Client: The target is RadC, a DNA repair protein from Enterobacterales. What chemical problem does the site pose?

Consultant: It is a largely helical surface that mixes nonpolar side chains with arginines and a histidine. A binder has to cover the greasy parts while leaving the polar groups with partners or access to water.

Client: The target sequence is: MTKNEKIIVNQALDILDSHLKERSITIDNPDTIKNYLRLHLELEEREIFGVLFLDTQHKLISLEKLFMGSISSVVVHPAVVARNALILNASAVIYFHNHPSGSPDPSHADRVITKRLVSALDIFEIRSLDHLIIAKGIVTSFAEQGLI

The starting minibinder, 71 residues long, is: MLSAIERARQIRKELEKKVEADPDAGSLRGDLKFMDTFLEKMVKIAEEAPGADAEKLEEIFLDFVEIVENR

Folding the sequences together gives this model.
């Protein structure tokens, strides 16, 4: 990616970041979140698992890329997610990860780790709102498929 | 659950000593904050009847210990 293209992408990210921090995510804003994640992950060659940490009004506190793996896998630790949520004073979370060379469909492993994450965050009274998969320019929602 | 709480308190003491020895270690301060919150939840669950939450809390605790001890 050229220097000028990076500048344009960063300007777009700044705009979307501001919208997500000032508006509740639960008010019809699926394209903003999806575009924000695509811009963050579009150029990543390895599997990244991360979390959008949200306040009590479901406004974005921060996006954190917490686990990075090889092209085909990443190991996710619920304790690390919970630790970050408590330090950031998050009230809710949205999980995300990319499939750089894979299907946009949730795998069995994705569903298993999502259940573990939901259970872990529930102990700390932190709501898990969704899990978003970014693959081939498509963003897939667990919530839309009834998987969360 | 009582033995997990005792182990958690011991690890918290070890983390506190590490933070005192290295005041610039922000990651260790984060670990200490997490452990304090975690102990509070463990004690509250121990005061209630044991259940699935207790098992999941122990699982999260052991996962955290492994990460901290391997830093």
């Amino acid at each position: 990616m050229t220097k000028n293209e990076k500048i344009i992408v960063n300007q777009a990210l700044d705009i979307l970041d501001s919208h997500l921090k000032e508006r509740s995510i639960t008010i019809d804003n699926p394209d903003t979140i999806k575009n924000y994640l695509r811009l963050h992950l579009e150029l990543e060659e390895r599997e990244i698992f991360g979390v959008l940490f949200l306040d009590t009004q479901h406004k974005l506190i921060s996006l954190e890329k917490l686990f990075m793996g090889s092209i085909s896998s990443v190991v996710v630790h619920p304790a690390v997610v919970a630790r970050n949520a408590l330090i950031l004073n998050a009230s809710a979370v949205i999980y995300f990860h990319n499939h750089p060379s894979g299907s946009p469909d949730p795998s069995h492993a994705d569903r298993v780790i999502t259940k573990r994450l939901v259970s872990a965050l529930d102990i700390f009274e932190i709501r898990s709102l969704d899990h978003l998969i970014i693959a081939k320019g498509i963003v897939t929602s667990f919530a839309e498929q009834g998987l969360i | 659950m009582l033995s997990a709480i005792e182990r958690a308190r011991q690890i918290r003491k070890e983390l506190e000593k590490k933070v005192e020895a290295d005041p610039d270690a922000g990651s260790l301060r984060g670990d200490l904050k997490f452990m304090d919150t975690f102990l509070e939840k463990m004690v509250k669950i121990a005061e209630e009847a044991p259940g699935a939450d207790a098992e999941k809390l122990e699982e999260i605790f052991l996962d955290f210990v492994e990460i901290v001890e391997n830093r």

Consultant: Every structure and outcome here is a computed estimate, and none has been measured. Each candidate is compared with the template, the best design so far.

Client: Take Asp31Asn, in binder helix 2. The aspartate forms a salt bridge with the target's Arg83.

Consultant: That is a predicted loss, and the model cannot place the binder reliably. Asparagine keeps roughly the same shape without the charge, so the charge probably matters.

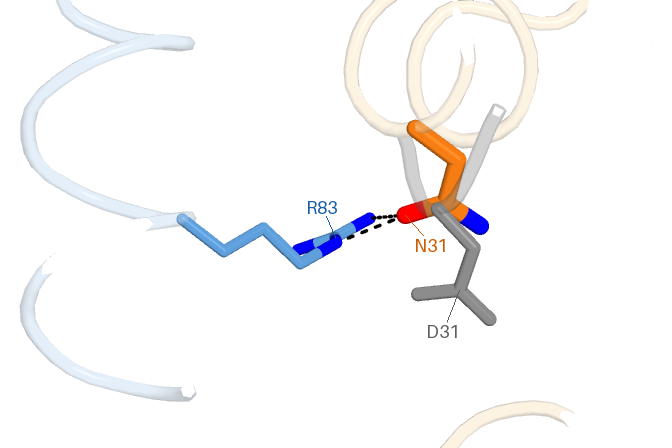
Asp31Asn beside target Arg83, with the old side chain gray, the new one orange and target residues blue. In every panel, a dashed line is a polar contact in that particular model; a bond that most other predictions lack is treated as absent in the text.

Client: And Ser27Glu, in the same helix? The serine has a backbone hydrogen bond with target Arg83.

Consultant: This candidate is more likely to bind, by the model, and becomes the template. Glutamate keeps the hydrogen bond and adds a salt bridge to Arg83, which may help in this particular background.

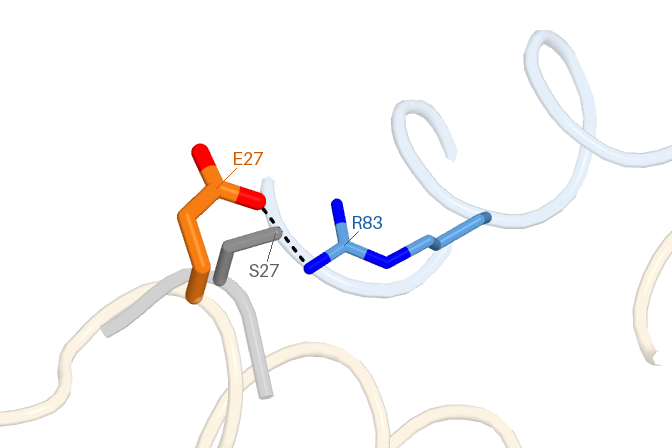
Ser27Glu with target Arg83.

Client: What about Phe38Met? This helix 2 ring rests against the target's Phe124.

Consultant: A predicted gain, and it is carried forward. Methionine still meets Phe124, binder Phe34 and Thr37 now reach that ring too, and binder Lys41 hydrogen bonds to the backbone of target Ile123. A slimmer, flexible chain plausibly lets its neighbours settle closer.

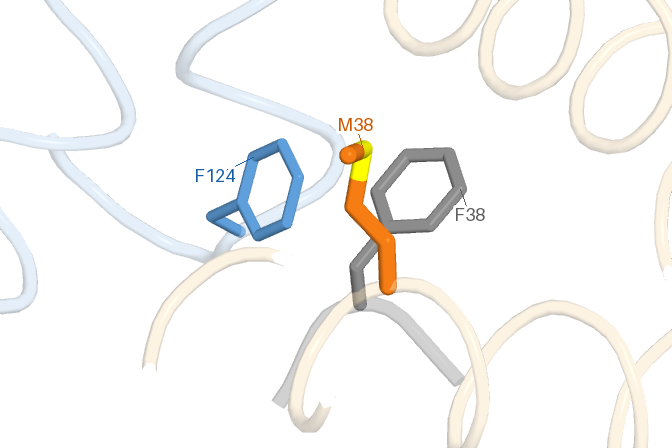
Phe38Met with target Phe124.

Client: In helix 3, Phe64 only grazes target Ala79 and Arg83. How does Phe64Arg fare?

Consultant: The predicted loss is large, and no dependable bound arrangement emerges. With no new contacts to inspect, I can only infer that a positive charge sits badly between a nonpolar alanine and another arginine.

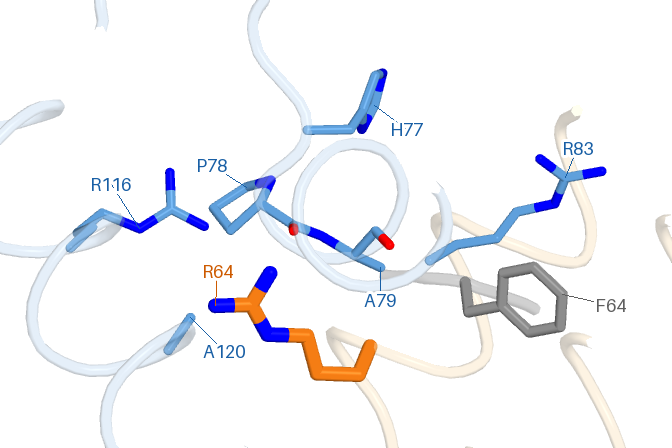
Phe64Arg laid onto the earlier design's pose, with target residues including Ala79 and Arg83.

Client: Further along that helix, Ile67 lies against target His77 and Val80. What does Ile67Val do?

Consultant: It gives a predicted gain and joins the template. Valine keeps both contacts, while binder Lys33 loses its hold on target Ile87. The shorter side chain may fit more easily, though the contacts alone don't explain the gain.

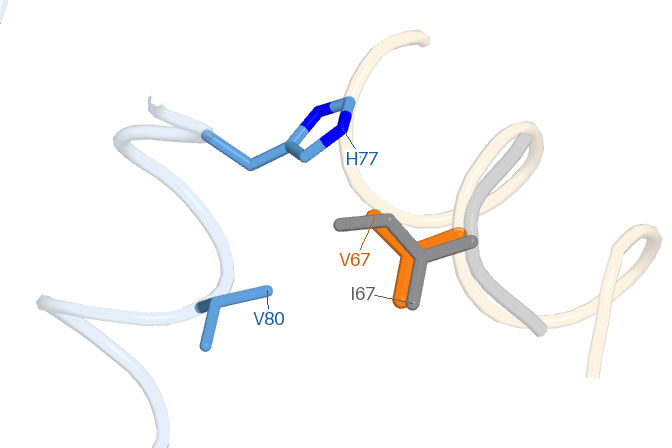
Ile67Val with target His77 and Val80.

Client: Consider Gly30Glu in helix 2, where glycine just brushes target Arg83 and Ile87.

Consultant: By the model, this one is less likely to bind, so glycine stays. Glutamate does lie against Ile87, but holding a carboxylate near a nonpolar side chain may cost more than the contact returns.

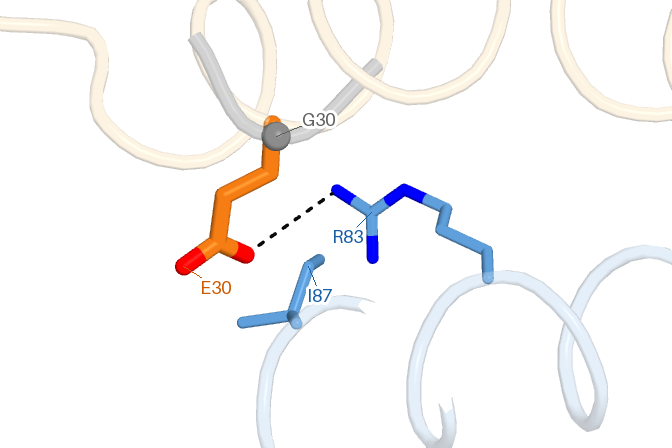
Gly30Glu with target Arg83 and Ile87.

Client: Lys33, also in helix 2, skims target Leu86, Ile87 and Asn89. What happens with Lys33Arg?

Consultant: The prediction is about level, and the template stands. Arginine hydrogen bonds to the backbone of Leu86, but that may simply replace a bond with water.

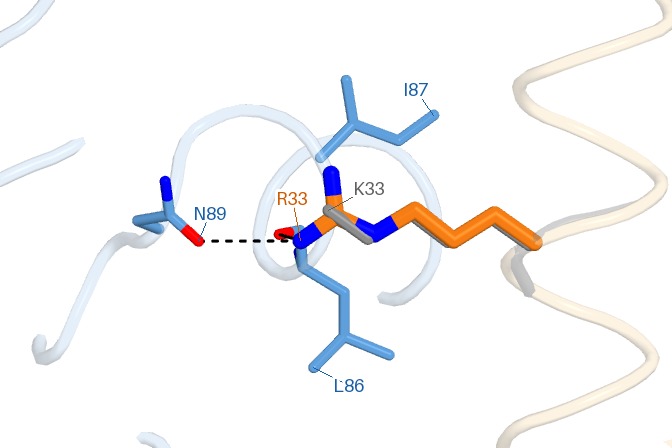
Lys33Arg with target Leu86, Ile87 and Asn89.

Client: And Lys33Ile, starting from those same light contacts?

Consultant: No real change is predicted, so lysine remains. Isoleucine sits against target Ile87, which suggests that nonpolar contact here is worth little.

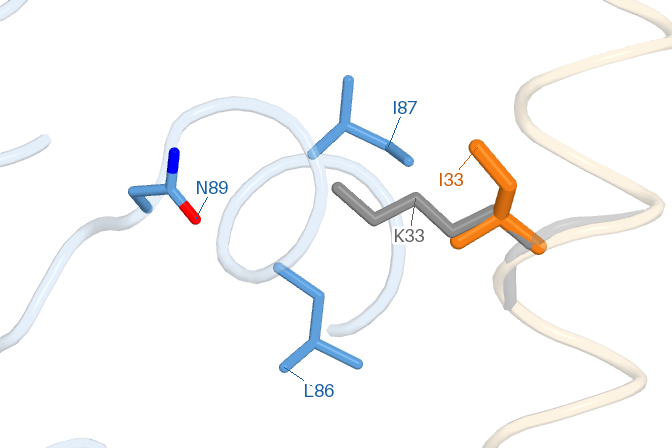
Lys33Ile with target Leu86, Ile87 and Asn89.

Client: One helical turn on, Thr37 touches target Leu86 and Phe124. What about Thr37Ile?

Consultant: The model makes it more likely to bind, and it is the new template. Isoleucine keeps both partners, and binder Lys33 regains its contact with target Ile87. Trading a hydroxyl for hydrocarbon probably suits the greasy leucine and phenylalanine.

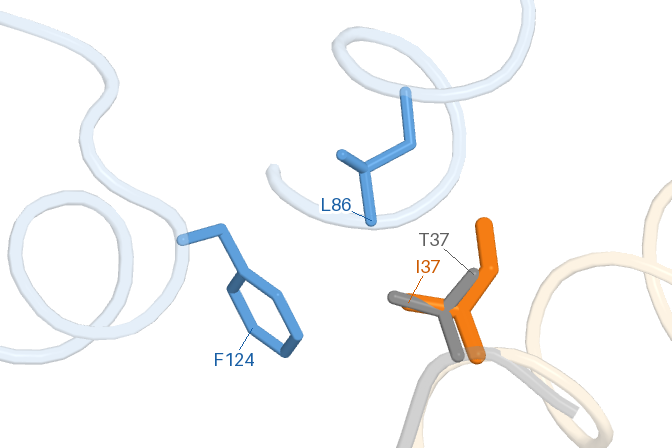
Thr37Ile with target Leu86 and Phe124.

Client: Binder Phe64 now rests on target Ala79. How does Phe64Met compare?

Consultant: It comes out as a predicted loss. Methionine still reaches Ala79, but the contact between binder Lys33 and target Ile87 goes. A broad, rigid ring may cover this spot better, so the swap that helps at binder position 38 does not transfer.

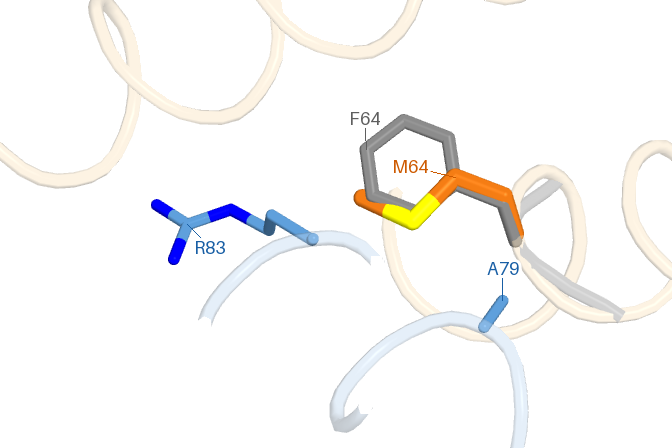
Phe64Met with target Ala79 and Arg83.

Client: What does Gly30Glu do on this template? Glycine is still only marginally in touch with target Arg83 and Ile87.

Consultant: Again a predicted loss. This time Glu30 both touches Ile87 and forms a salt bridge with Arg83, while binder Glu27 loses its own bridge to that arginine. Taken together, the two results suggest that glutamate's bulk or charge is unwelcome here, even when it finds a partner.

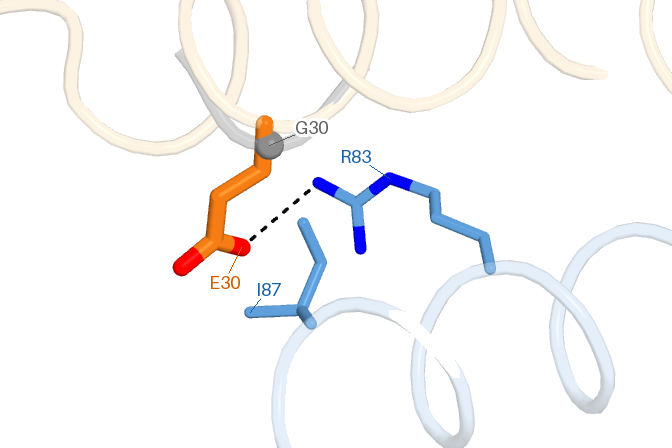
Gly30Glu beside target Arg83 and Ile87.

Client: And Phe64Arg on this template, with the ring against target Ala79?

Consultant: Far less likely to bind, by the model, which again finds no trustworthy placement. Since methionine costs less, the charge probably adds a penalty beyond losing the ring, perhaps through repulsion from target Arg83.

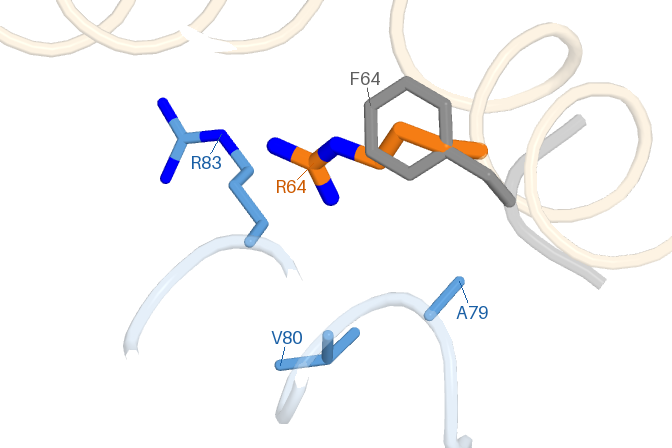
Phe64Arg with target Ala79, Val80 and Arg83.

Client: Arg71, in the binder's terminal loop, puts a positive charge near target Arg83. What about Arg71Leu?

Consultant: The result is a predicted loss, so arginine stays. Leucine makes no lasting contact with the target. Removing a like charge might be expected to help, and the contacts leave this result unexplained.

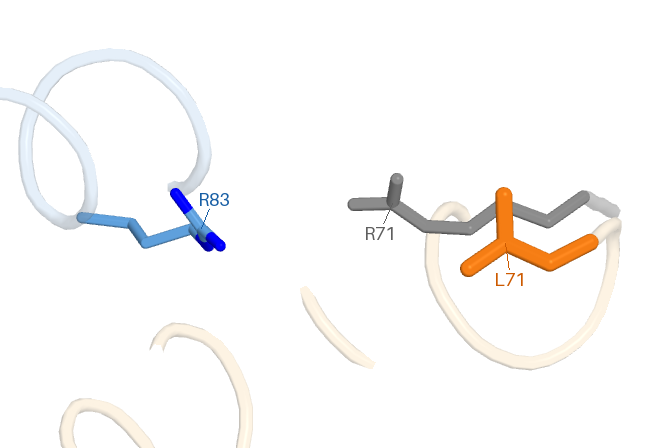
Arg71Leu with target Arg83.

Client: Leu2Lys changes a helix 1 residue that has no consistent contact with the target.

Consultant: The prediction hardly moves, and the mutation is not kept. Lysine doesn't engage the target either, which is probably why.

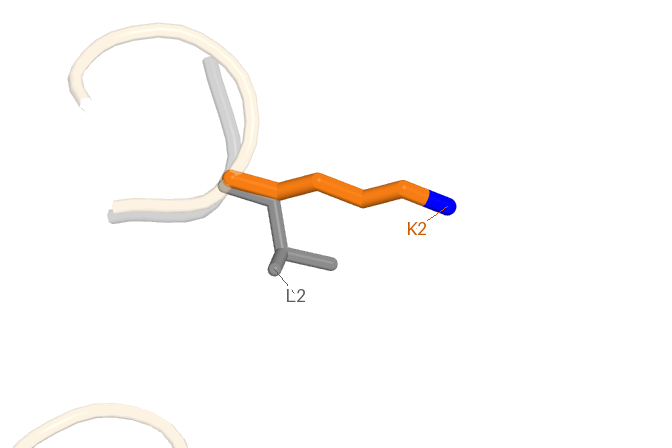
Leu2Lys, with no target residue close enough to draw.

Client: How about Ala25Asn? That loop alanine has no regular partner on the target.

Consultant: It is about as likely to bind, by the model, and the template is unchanged. Asparagine also finds no partner, so the position seems to lie outside the interface.

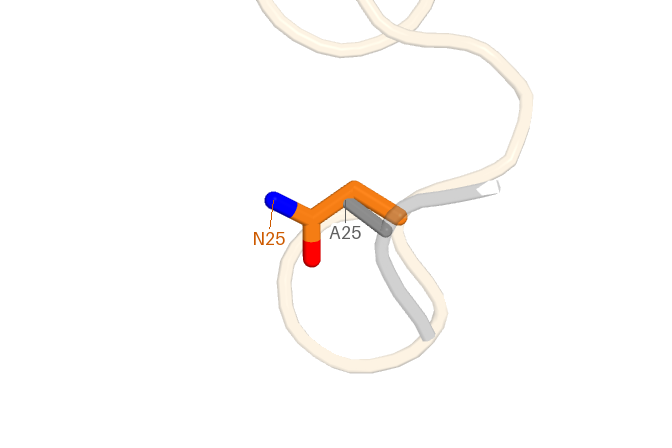
Ala25Asn, with no target residue near enough to show.

Client: Binder Lys33 currently leans on target Ile87. What does Lys33Gln do?

Consultant: It is neutral in the prediction, and lysine is retained. Glutamine only brushes Ile87. With arginine and isoleucine also making little difference, this looks like a tolerant edge position.

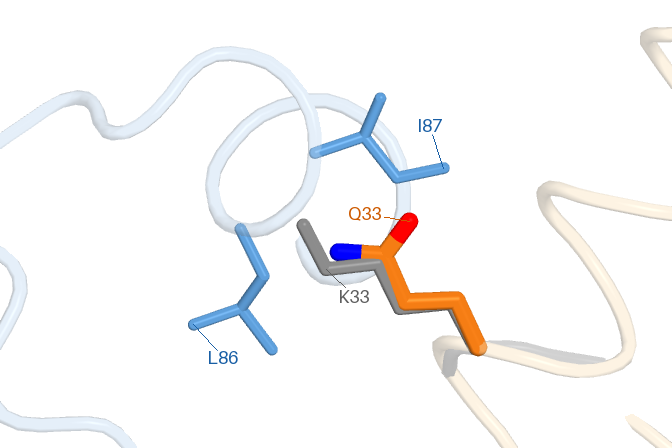
Lys33Gln with target Leu86 and Ile87.

Client: Ile60, in helix 3, sits among target Ala79, Ala120, Ile123 and Phe124. What about Ile60Asp?

Consultant: That brings a large predicted loss. Aspartate trades those contacts for a salt bridge with target Arg116. Binder Leu57 picks up target Ile123 and binder Phe64 picks up target Arg83, but binder Asp53 and Lys56 let go of Ile123, and binder Lys33 leaves target Ile87. The ion pair apparently cannot repay uncovering a nonpolar patch and putting a charge beside it.

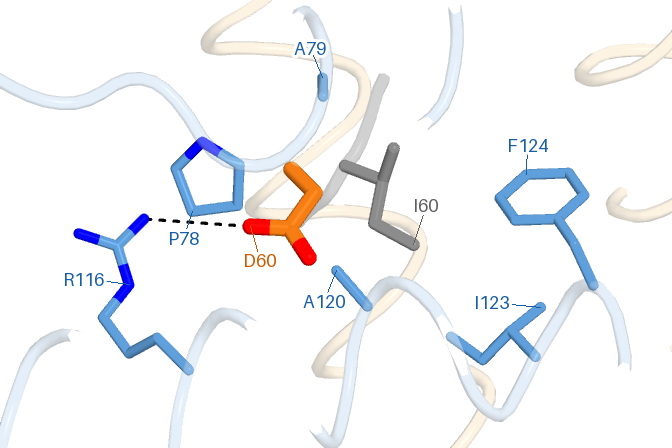
Ile60Asp with target residues including Ala79, Arg116, Ala120, Ile123 and Phe124.

Client: Glu27 has its backbone hydrogen bond and salt bridge with target Arg83. What happens with the reversal, Glu27Ser?

Consultant: The model sees little difference, and glutamate stays. Serine keeps the backbone bond without the bridge. The earlier benefit may depend on background, mattering less once other positions have changed.

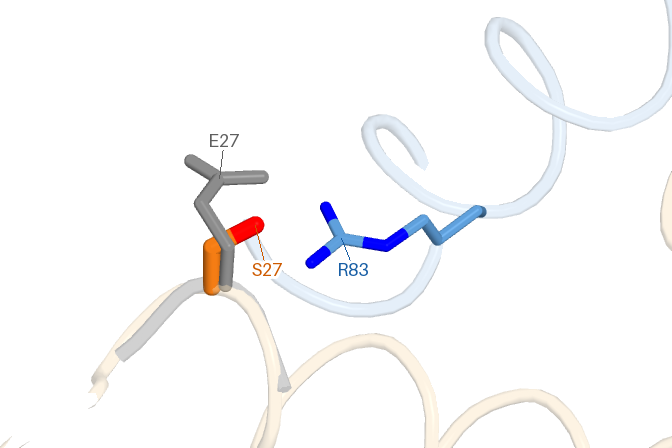
Glu27Ser with target Arg83.

Client: And Glu27Ala, from the same contacts with target Arg83?

Consultant: Predicted binding is essentially unchanged, so the template holds. Alanine also keeps the backbone bond, which supports the idea that this side chain is now dispensable.

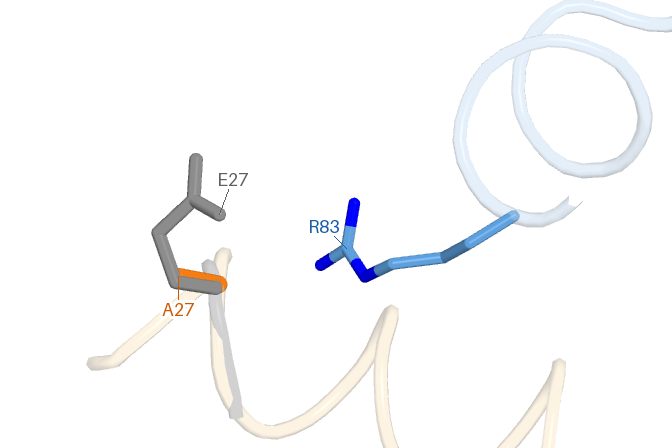
Glu27Ala with target Arg83.

Client: Which design is best overall?

Consultant: Ser27Glu + Thr37Ile + Phe38Met + Ile67Val. By the model it is far more likely to bind than the starting design, and its interface is predicted with confidence. Its sequence is: MLSAIERARQIRKELEKKVEADPDAGELRGDLKFMDIMLEKMVKIAEEAPGADAEKLEEIFLDFVEVVENR

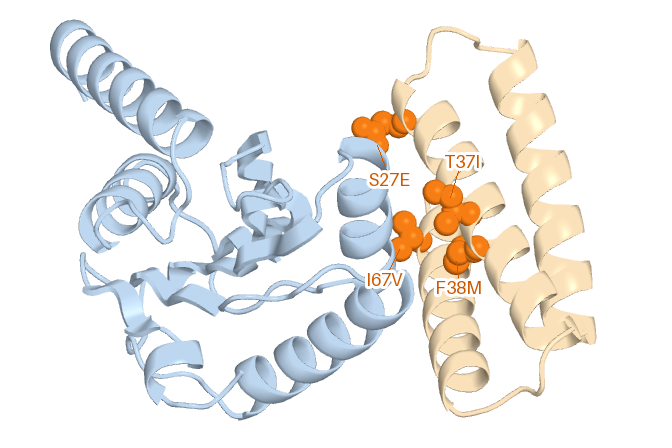
The whole final complex, with the target pale blue, the binder pale orange and the side chains that differ from the start as orange spheres.

Client: So what does this target want from a binder?

Consultant: The predictions favor a nonpolar face built from helices 2 and 3. Binder Phe34, Ile37 and Met38 cover the patch around target Leu86 and Phe124, with isoleucine preferred to threonine at 37 and methionine to phenylalanine at 38. On helix 3, they favor a hydrophobic Ile60 reaching from target Ala79 to Phe124, an aromatic Phe64 over Ala79, and a compact Val67 beside target His77 and Val80.

Around that face, they favor a negative charge at binder position 31, paired with target Arg83. The modelled complex also joins binder Glu59 to target Arg116, binder Asp63 to target His77, and binder Lys41 to the backbone of target Ile123, though no mutation tests these or Phe34. Binder positions 2, 25 and 33 tolerate the changes tried, as does 27 in the final background.

Above all, the predictions argue against aspartate at binder position 60 and arginine at 64. They also disfavor asparagine at 31, glutamate at 30, methionine at 64 and, for unclear reasons, leucine at 71. A new salt bridge is no guarantee of a predicted gain here, especially when it replaces nonpolar contact.